# Fitting an antibody to the charged helices of Tai4

The site on Tai4, a type VI secretion amidase immunity protein from Brucellaceae, is a mostly helical surface where acidic and basic side chains lie close together among a few greasy ones. A binder must pay for the water it strips from these charges, and pairing with one can bring it uncomfortably near another. Every structure and binding effect described here is a computed prediction and may be mistaken.

Target: MSRFMLTAVVPALFLSITPASADALDTSFKLALYPYAVLKRAAVTCDKPISEYIDYKTRVMEILGKIPDANLRAADRDLEEHYESEARYDLECTDVLLDLYQQTKSSNAERSLKSLNDAVNRKLRE

Starting antibody Fv: VH: QVQLQESGPGLVEPSGTLSLTCAVSGGYINGDSSYTWVRQTPGTGLEWIGEIFYYGIANYNPSLKSRVTISVDKSKNQFSLKLSSVIAADTAAYYCARFSNSPNVEDYWGQGTLVTVSS VL: DIQMTQSPSSLSASVGDRVSITCRASQNINKYLNWYQQKPGKAPKLLINAASKRQSGVPSRVSGSGSGTDFTLTISSLQSEDFATYYCQQDLSAVATFGQGTKVEIK

In silico complex, binder last:
């Protein structure tokens, strides 16, 4: 699996610095890469709607965009590189991929977006 | 194929606002790409001004951030640049471009348009 | 901002020569270095992405190498169509920055 390139930077505050907030943001973004890859793989390999992975990426980017000076180009690059690493061996639409797709649509995508949004909001309160 | 074309006034008075539009044809503004402005002068070479994504979030060069706005109009399939309070140093060729991190999506550039800041 | 320094500023060469252009970043940019070619009156054209990935239609005589802070564009046997100005660009950070350019002229 490709190494994640997005680096979370915790601003130095004169009262406190919380590495847990930076770790939570990095972790939740890395986890958010997986639903993107599944939705795009399903679109490319199983003819599922293209709008699903575009809308998901849009939601990720809107959440990250709350952070002042966020590097959205790096986040976009990480999403695409993760998709490429996962899609490398997709030869045909399999039942395994369709099952991942259904799990992603029904729960994993929204769960990941909520986790990411919560981590970003926590960082902004610091 | 996708084509980009800059348009706007070629002459702007000092302290005025430089306003350019990039019309996209042969394809739609979409979420797989970013839409970028770059300028070029003989003295400074190529300078990245900023980029905007399909959903309207932009990143700007910090040296220009206080004076620059990039926006997208999805209904017209266009994105634009406004640079306020212009000075002589803002005289440049301005390019619009579309870039993508997807490995099979090609980059596209406009032909560029010269904007002169003069009294 | 990440500063990009190209060397040389210009060079003169003959058809058939091997030429190399270097680009140094002020901090580690991993592999996120692009090479552009620009001819007079034209927009820049991407040649190399991610330090070494040749773009479609770019001849095999054009290659890129390096990682971290030091990068090289090499043209193994210069052709008449290679006389142009070359720019490196980093796109690791939120603010992409270009080198100052290297003009390759016919001797």
């Amino acid at each position: 699996m490709s190494r994640f390139m997005l680096t979370a930077v915790v601003p130095a505050l004169f009262l406190s610095i919380t590495p847990a907030s930076a770790d939570a943001l990095d972790t939740s973004f890395k986890l958010a890469l997986y639903p993107y890859a599944v939705l795009k793989r399903a679109a490319v390999t199983c003819d599922k709607p293209i709008s699903e992975y575009i809308d998901y990426k849009t939601r990720v980017m809107e959440i990250l965009g709350k952070i002042p000076d966020a590097n959205l180009r790096a986040a976009d690059r990480d999403l695409e590189e993760h998709y490429e690493s996962e899609a490398r061996y997709d030869l045909e639409c399999t039942d395994v991929l369709l099952d991942l797709y259904q799990q992603t649509k029904s729960s994993n995508a929204e769960r990941s977006l909520k986790s990411l949004n919560d981590a970003v909001n926590r960082k902004l309160r610091e | 194929q996708v084509q980009l074309q800059e348009s706007g006034p070629g002459l702007v008075e000092p302290s005025g606002t430089l306003s350019l539009t990039c019309a996209v044809s042969g394809g739609y503004i979409n979420g797989d790409s970013s839409y970028t402005w770059v300028r070029q002068t003989p003295g400074t070479g190529l300078e990245w001004i900023g980029e905007i994504f399909y959903y309207g979030i932009a990143n700007y060069n910090p040296s220009l951030k206080s004076r620059v706005t990039i926006s997208v109009d999805k209904s017209k399939n266009q994105f634009s640049l406004k640079l306020s309070s212009v000075i002589a140093a803002d005289t440049a060729a301005y390019y619009c471009a579309r870039f993508s991190n997807s490995p099979n999506v090609e980059d596209y550039w406009g032909q560029g348009t010269l904007v002169t800041v003069s009294s | 901002d990440i500063q990009m320094t190209q060397s040389p500023s210009s060079l003169s060469a003959s058809v058939g020569d091997r030429v190399s252009i270097t680009c140094r970043a002020s901090q580690n940019i991993n592999k996120y270095l692009n090479w552009y070619q620009q001819k007079p009156g034209k927009a820049p054209k991407l040649l190399i992405n991610a330090a070494s990935k040749r773009q479609s239609g770019v001849p095999s005589r054009v290659s890129g190498s390096g990682s971290g802070t030091d990068f090289t564009l090499t043209i193994s046997s210069l052709q008449s169509e290679d006389f142009a100005t070359y720019y490196c660009q980093q796109d690791l950070s939120a603010v992409a920055t270009f080198g100052q350019g290297t003009k390759v002229e016919i001797k």

Numbering is sequential along each chain. Antibody residues carry VH or VL, and unprefixed residues belong to Tai4. Each variant is compared with the template, the best design up to that point.

## VH D32R + VL S93T

In CDR-H1, VH D32 forms a salt bridge with K57 but sits near the like charge of E80. In CDR-L3, VL S93 hydrogen-bonds to R73 through its backbone. Against the template, the pair is predicted to bind far more weakly. No reliable pose emerges, so there are no new contacts to read. Arginine may repel K57, but the edits cannot be separated.

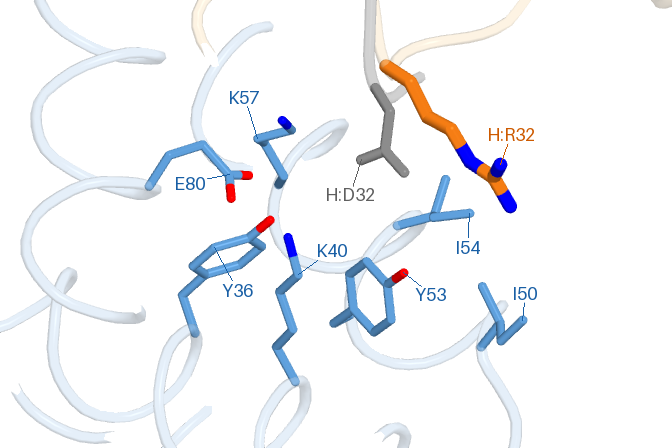
VH D32R near K40, K57 and E80, with the old side chain gray, the new one orange and target residues blue. Only one of the repeated predictions is pictured each time, with dashes for its possible hydrogen bonds; the description keeps to bonds found in a majority of the models.

## VH N59D

VH N59, in CDR-H2, only grazes A70, L72 and R73. The edit is predicted to disfavor binding. Aspartate keeps the same marginal contacts and forms no salt bridge with R73, so it may pay for desolvation without return.

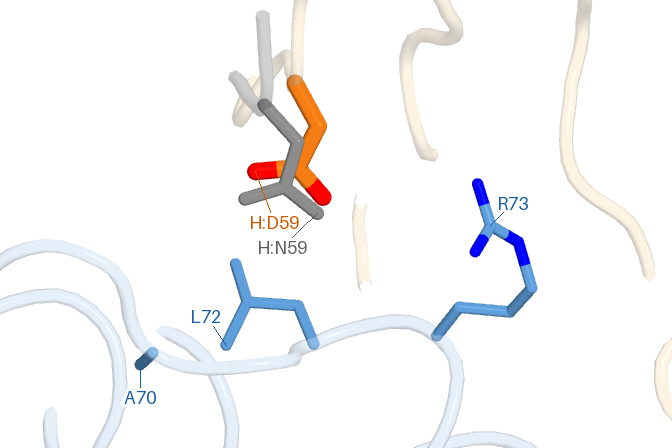
VH N59D beside A70, L72 and R73.

## VH S102T

VH S102, in CDR-H3, brushes K40, E80 and E84. Here threonine keeps predicted binding about steady. It makes no lasting target contact, and probably had little to lose. The template stays.

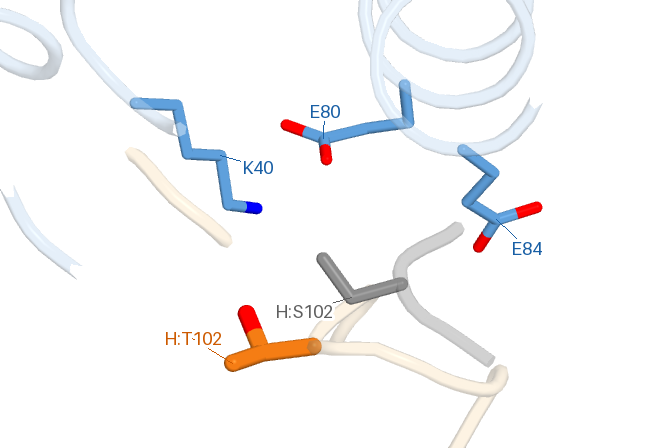
VH S102T with K40, E80 and E84.

## VH S102N + VH P103Y

The same serine changes along with VH P103, which rests against E84. The modeled complex suggests that binding is essentially unchanged. VH N102 skims K40, D76 and E80, VH Y103 spreads across E80, E81 and E84, and VH Y55 picks up L72. Covering carboxylates with a ring may cost as much as it earns. Neither edit is kept.

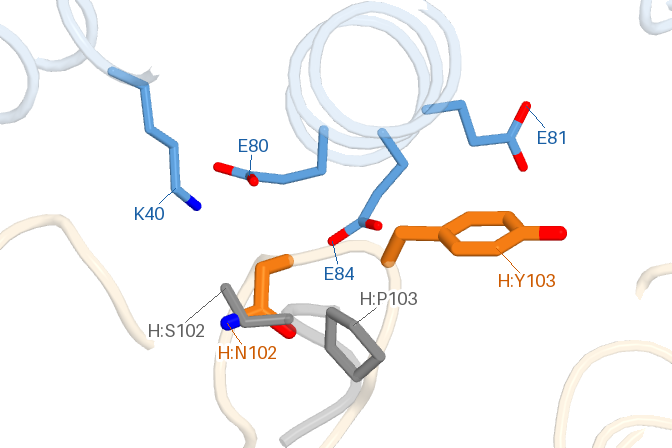
VH S102N + VH P103Y with K40, E80, E81 and E84.

## VL L92E + VL A94V

In CDR-L3, VL L92 makes a backbone hydrogen bond to N71, while VL A94 lies against N71 and bonds to R73 through its backbone. Predicted binding is stronger than the template's, and both edits carry forward.

Those contacts persist. VH D32 gains contact with I54, and framework residue VH K65 loses its salt bridge to D69. The contacts do not clearly explain the gain. Glutamate may suit the nearby arginines, or valine may fit more snugly against N71.

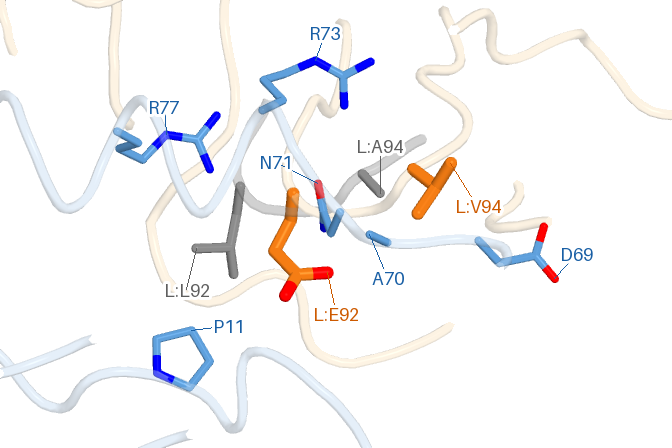
VL L92E + VL A94V near N71, R73 and R77.

## VL A96W

VL A96, also in CDR-L3, makes only glancing contact with R73. Tryptophan is predicted to disfavor binding strongly. The indole lies against R73, but VH D32 leaves I54 and the vicinity of E80, and VH Y54 leaves T58. These distant changes suggest that its bulk shifts the whole antibody.

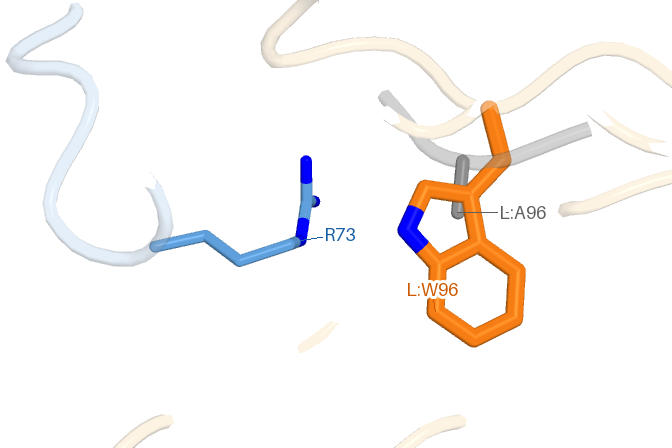
VL A96W beside R73.

## VH D32E + VL S93L

VH D32 now touches I54, still bridging to K57 and lying near E80. VL S93 holds its backbone bond to R73. Here the pair raises predicted binding and becomes the template.

VH E32 contacts Y53 and I54 and hydrogen-bonds to Y53, giving up both the K57 bridge and the closeness to E80. VL L93 keeps the backbone bond, VH F53 meets R73, and VL E92 gains a salt bridge to R77. The longer acid may escape repulsion, though this variant cannot apportion credit.

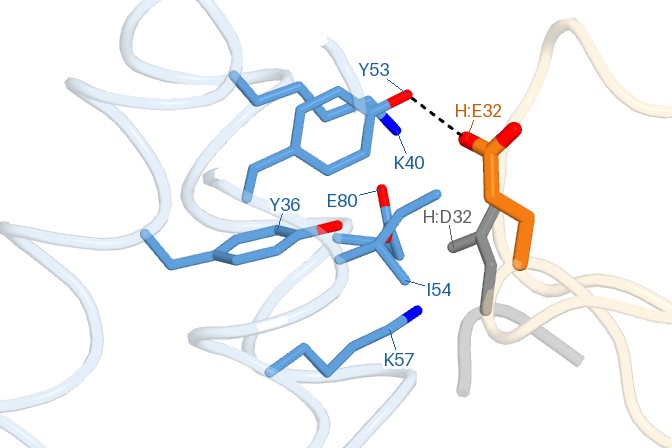
VH D32E among Y53, I54, K57 and E80.

## VL Y32D

VL Y32, in CDR-L1, lies against R77 and hydrogen-bonds to E81. The model suggests that aspartate loosens binding. It forms salt bridges with R3 and R77, but the E81 bond goes, VH E32 loses Y53, and VH N101 loses its bond to the R73 backbone. Exposed ion pairs are probably poor compensation for a ring that covers arginine and donates a hydrogen bond to glutamate.

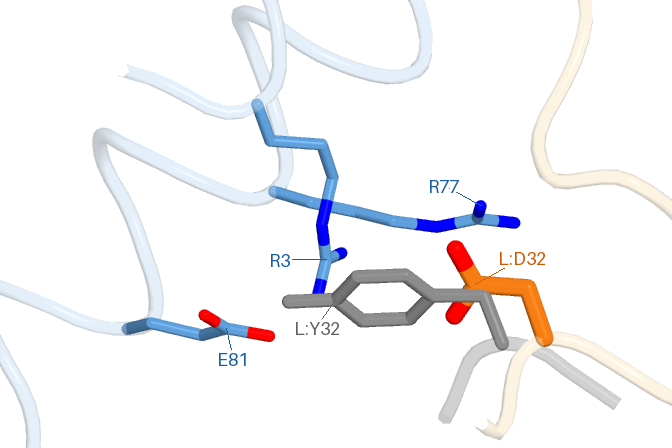
VL Y32D with R3, R77 and E81.

## VH S102A + VL L93W

In this template VH S102 hydrogen-bonds to K40, and VL L93 has its backbone bond to R73. The variant is predicted to bind more weakly. VH A102 touches R77 but cannot bond to K40. VL W93 keeps its bond and reaches M1, while VH E32 loses Y53 and I54. The missing hydroxyl, the added bulk or both could be responsible.

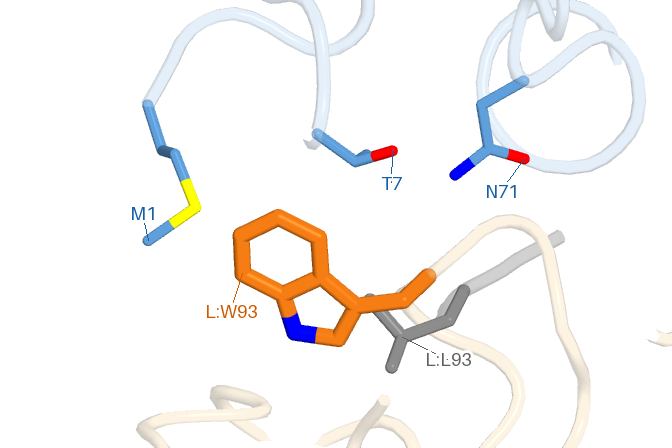
VL L93W with M1, T7 and N71.

## VH Y55F

VH Y55, in CDR-H2, sits against T58, M61 and L72. Removing its hydroxyl is predicted to favor binding, and the edit joins the template. VH F55 contacts M61, E62 and L72, VH F53 moves from R73 to M61, and VH E32 no longer rests against Y53. A plain phenyl ring likely settles better on this greasy patch, with no hydroxyl to desolvate.

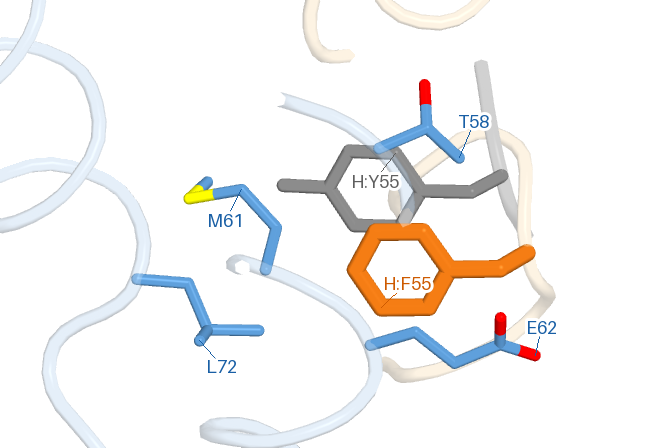
VH Y55F among T58, M61, E62 and L72.

## VL L93S

This edit restores the original serine where VL L93 bonds to R73 through its backbone. Here predicted binding holds about steady, and the template keeps leucine. The backbone bond survives, although the bridge from VL E92 to R77 and the bond from VH N101 to the R73 backbone drop out. Leucine seems dispensable, which points to VH D32E as the likelier source of their earlier joint gain.

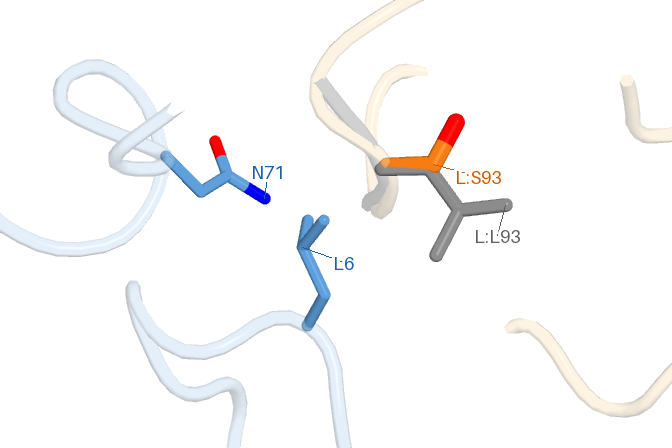
VL L93S with L6 and N71.

## VH G31S + VH N101S

VH G31, in CDR-H1, lightly contacts K57 and T58. VH N101, in CDR-H3, hydrogen-bonds to D76 and the R73 backbone and nestles against D76, R77 and E80. The modeled complex suggests that the pair loosens binding. VH S31 makes only faint contacts. VH S101 retains D76 and E80 but loses R73 and R77. Serine's shorter reach is a plausible cause, though replacing glycine could also strain CDR-H1.

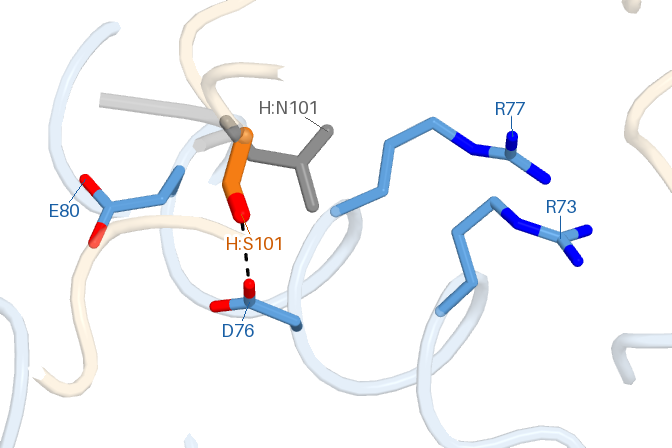
VH N101S with R73, D76, R77 and E80.

## VH S102L

VH S102 now just skirts K40 and E80. With leucine, predicted binding is far weaker than the template's. The new side chain presses against E80 and may shield that carboxylate from water without offering a partner. That would fit the tolerance of polar threonine and asparagine here, although the contacts hardly explain so large a loss.

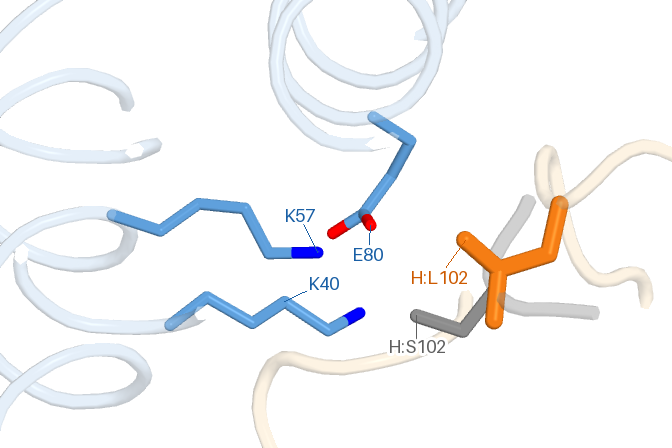
VH S102L near K40, K57 and E80.

## VH F55L + VL Y32F

VH F55 covers M61, E62 and L72, while VL Y32 contacts R77 and bonds to E81. Together the edits are predicted to disfavor binding. VH L55 touches T58 and E62 but loses M61 and L72, and VH F53 also leaves M61. VL F32 keeps R77 without the E81 bond, and VH N101 loses the R73 backbone. Either edit could account for the decline.

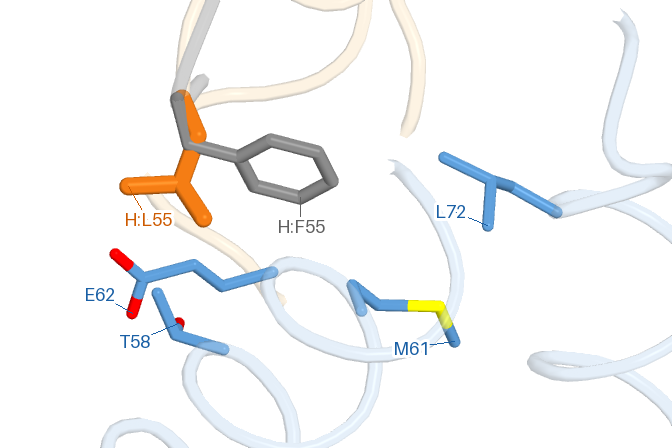
VH F55L with T58, M61, E62 and L72.

## The resulting design

The best design carries VH D32E + VH Y55F + VL L92E + VL S93L + VL A94V. It is predicted to bind far better than the start, with a confidently modeled interface.

Final sequence: VH: QVQLQESGPGLVEPSGTLSLTCAVSGGYINGESSYTWVRQTPGTGLEWIGEIFYFGIANYNPSLKSRVTISVDKSKNQFSLKLSSVIAADTAAYYCARFSNSPNVEDYWGQGTLVTVSS VL: DIQMTQSPSSLSASVGDRVSITCRASQNINKYLNWYQQKPGKAPKLLINAASKRQSGVPSRVSGSGSGTDFTLTISSLQSEDFATYYCQQDELVVATFGQGTKVEIK

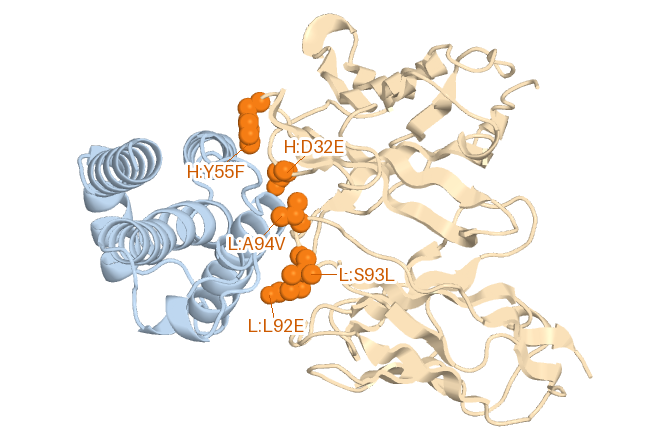
The whole final complex, with Tai4 pale blue, the antibody pale orange and side chains that differ from the start as orange spheres.

## What Tai4 asks of a binder

The predictions favor acids placed to pair with the target's arginines: VH E51 with R73, and VL D91 and VL E92 with R77. The CDR-L3 backbone adds hydrogen bonds to N71, R73 and R77, with serine or leucine serving about equally at VL 93.

On the M61 and L72 patch they favor nonpolar rings, VH F53 and VH F55, flanked by VH Y54 at T58 and VH I57 at G65. They also support keeping the amide of VH N101 between D76 and the R73 backbone, the phenol of VL Y32 across R77 and E81, and probably glutamate at VH 32 against I54.

They argue for keeping VH 102 small and polar and VL 96 small. Avoid aspartate at VH 59 or VL 32: in these models, neither a nearby arginine nor a new salt bridge guarantees a gain.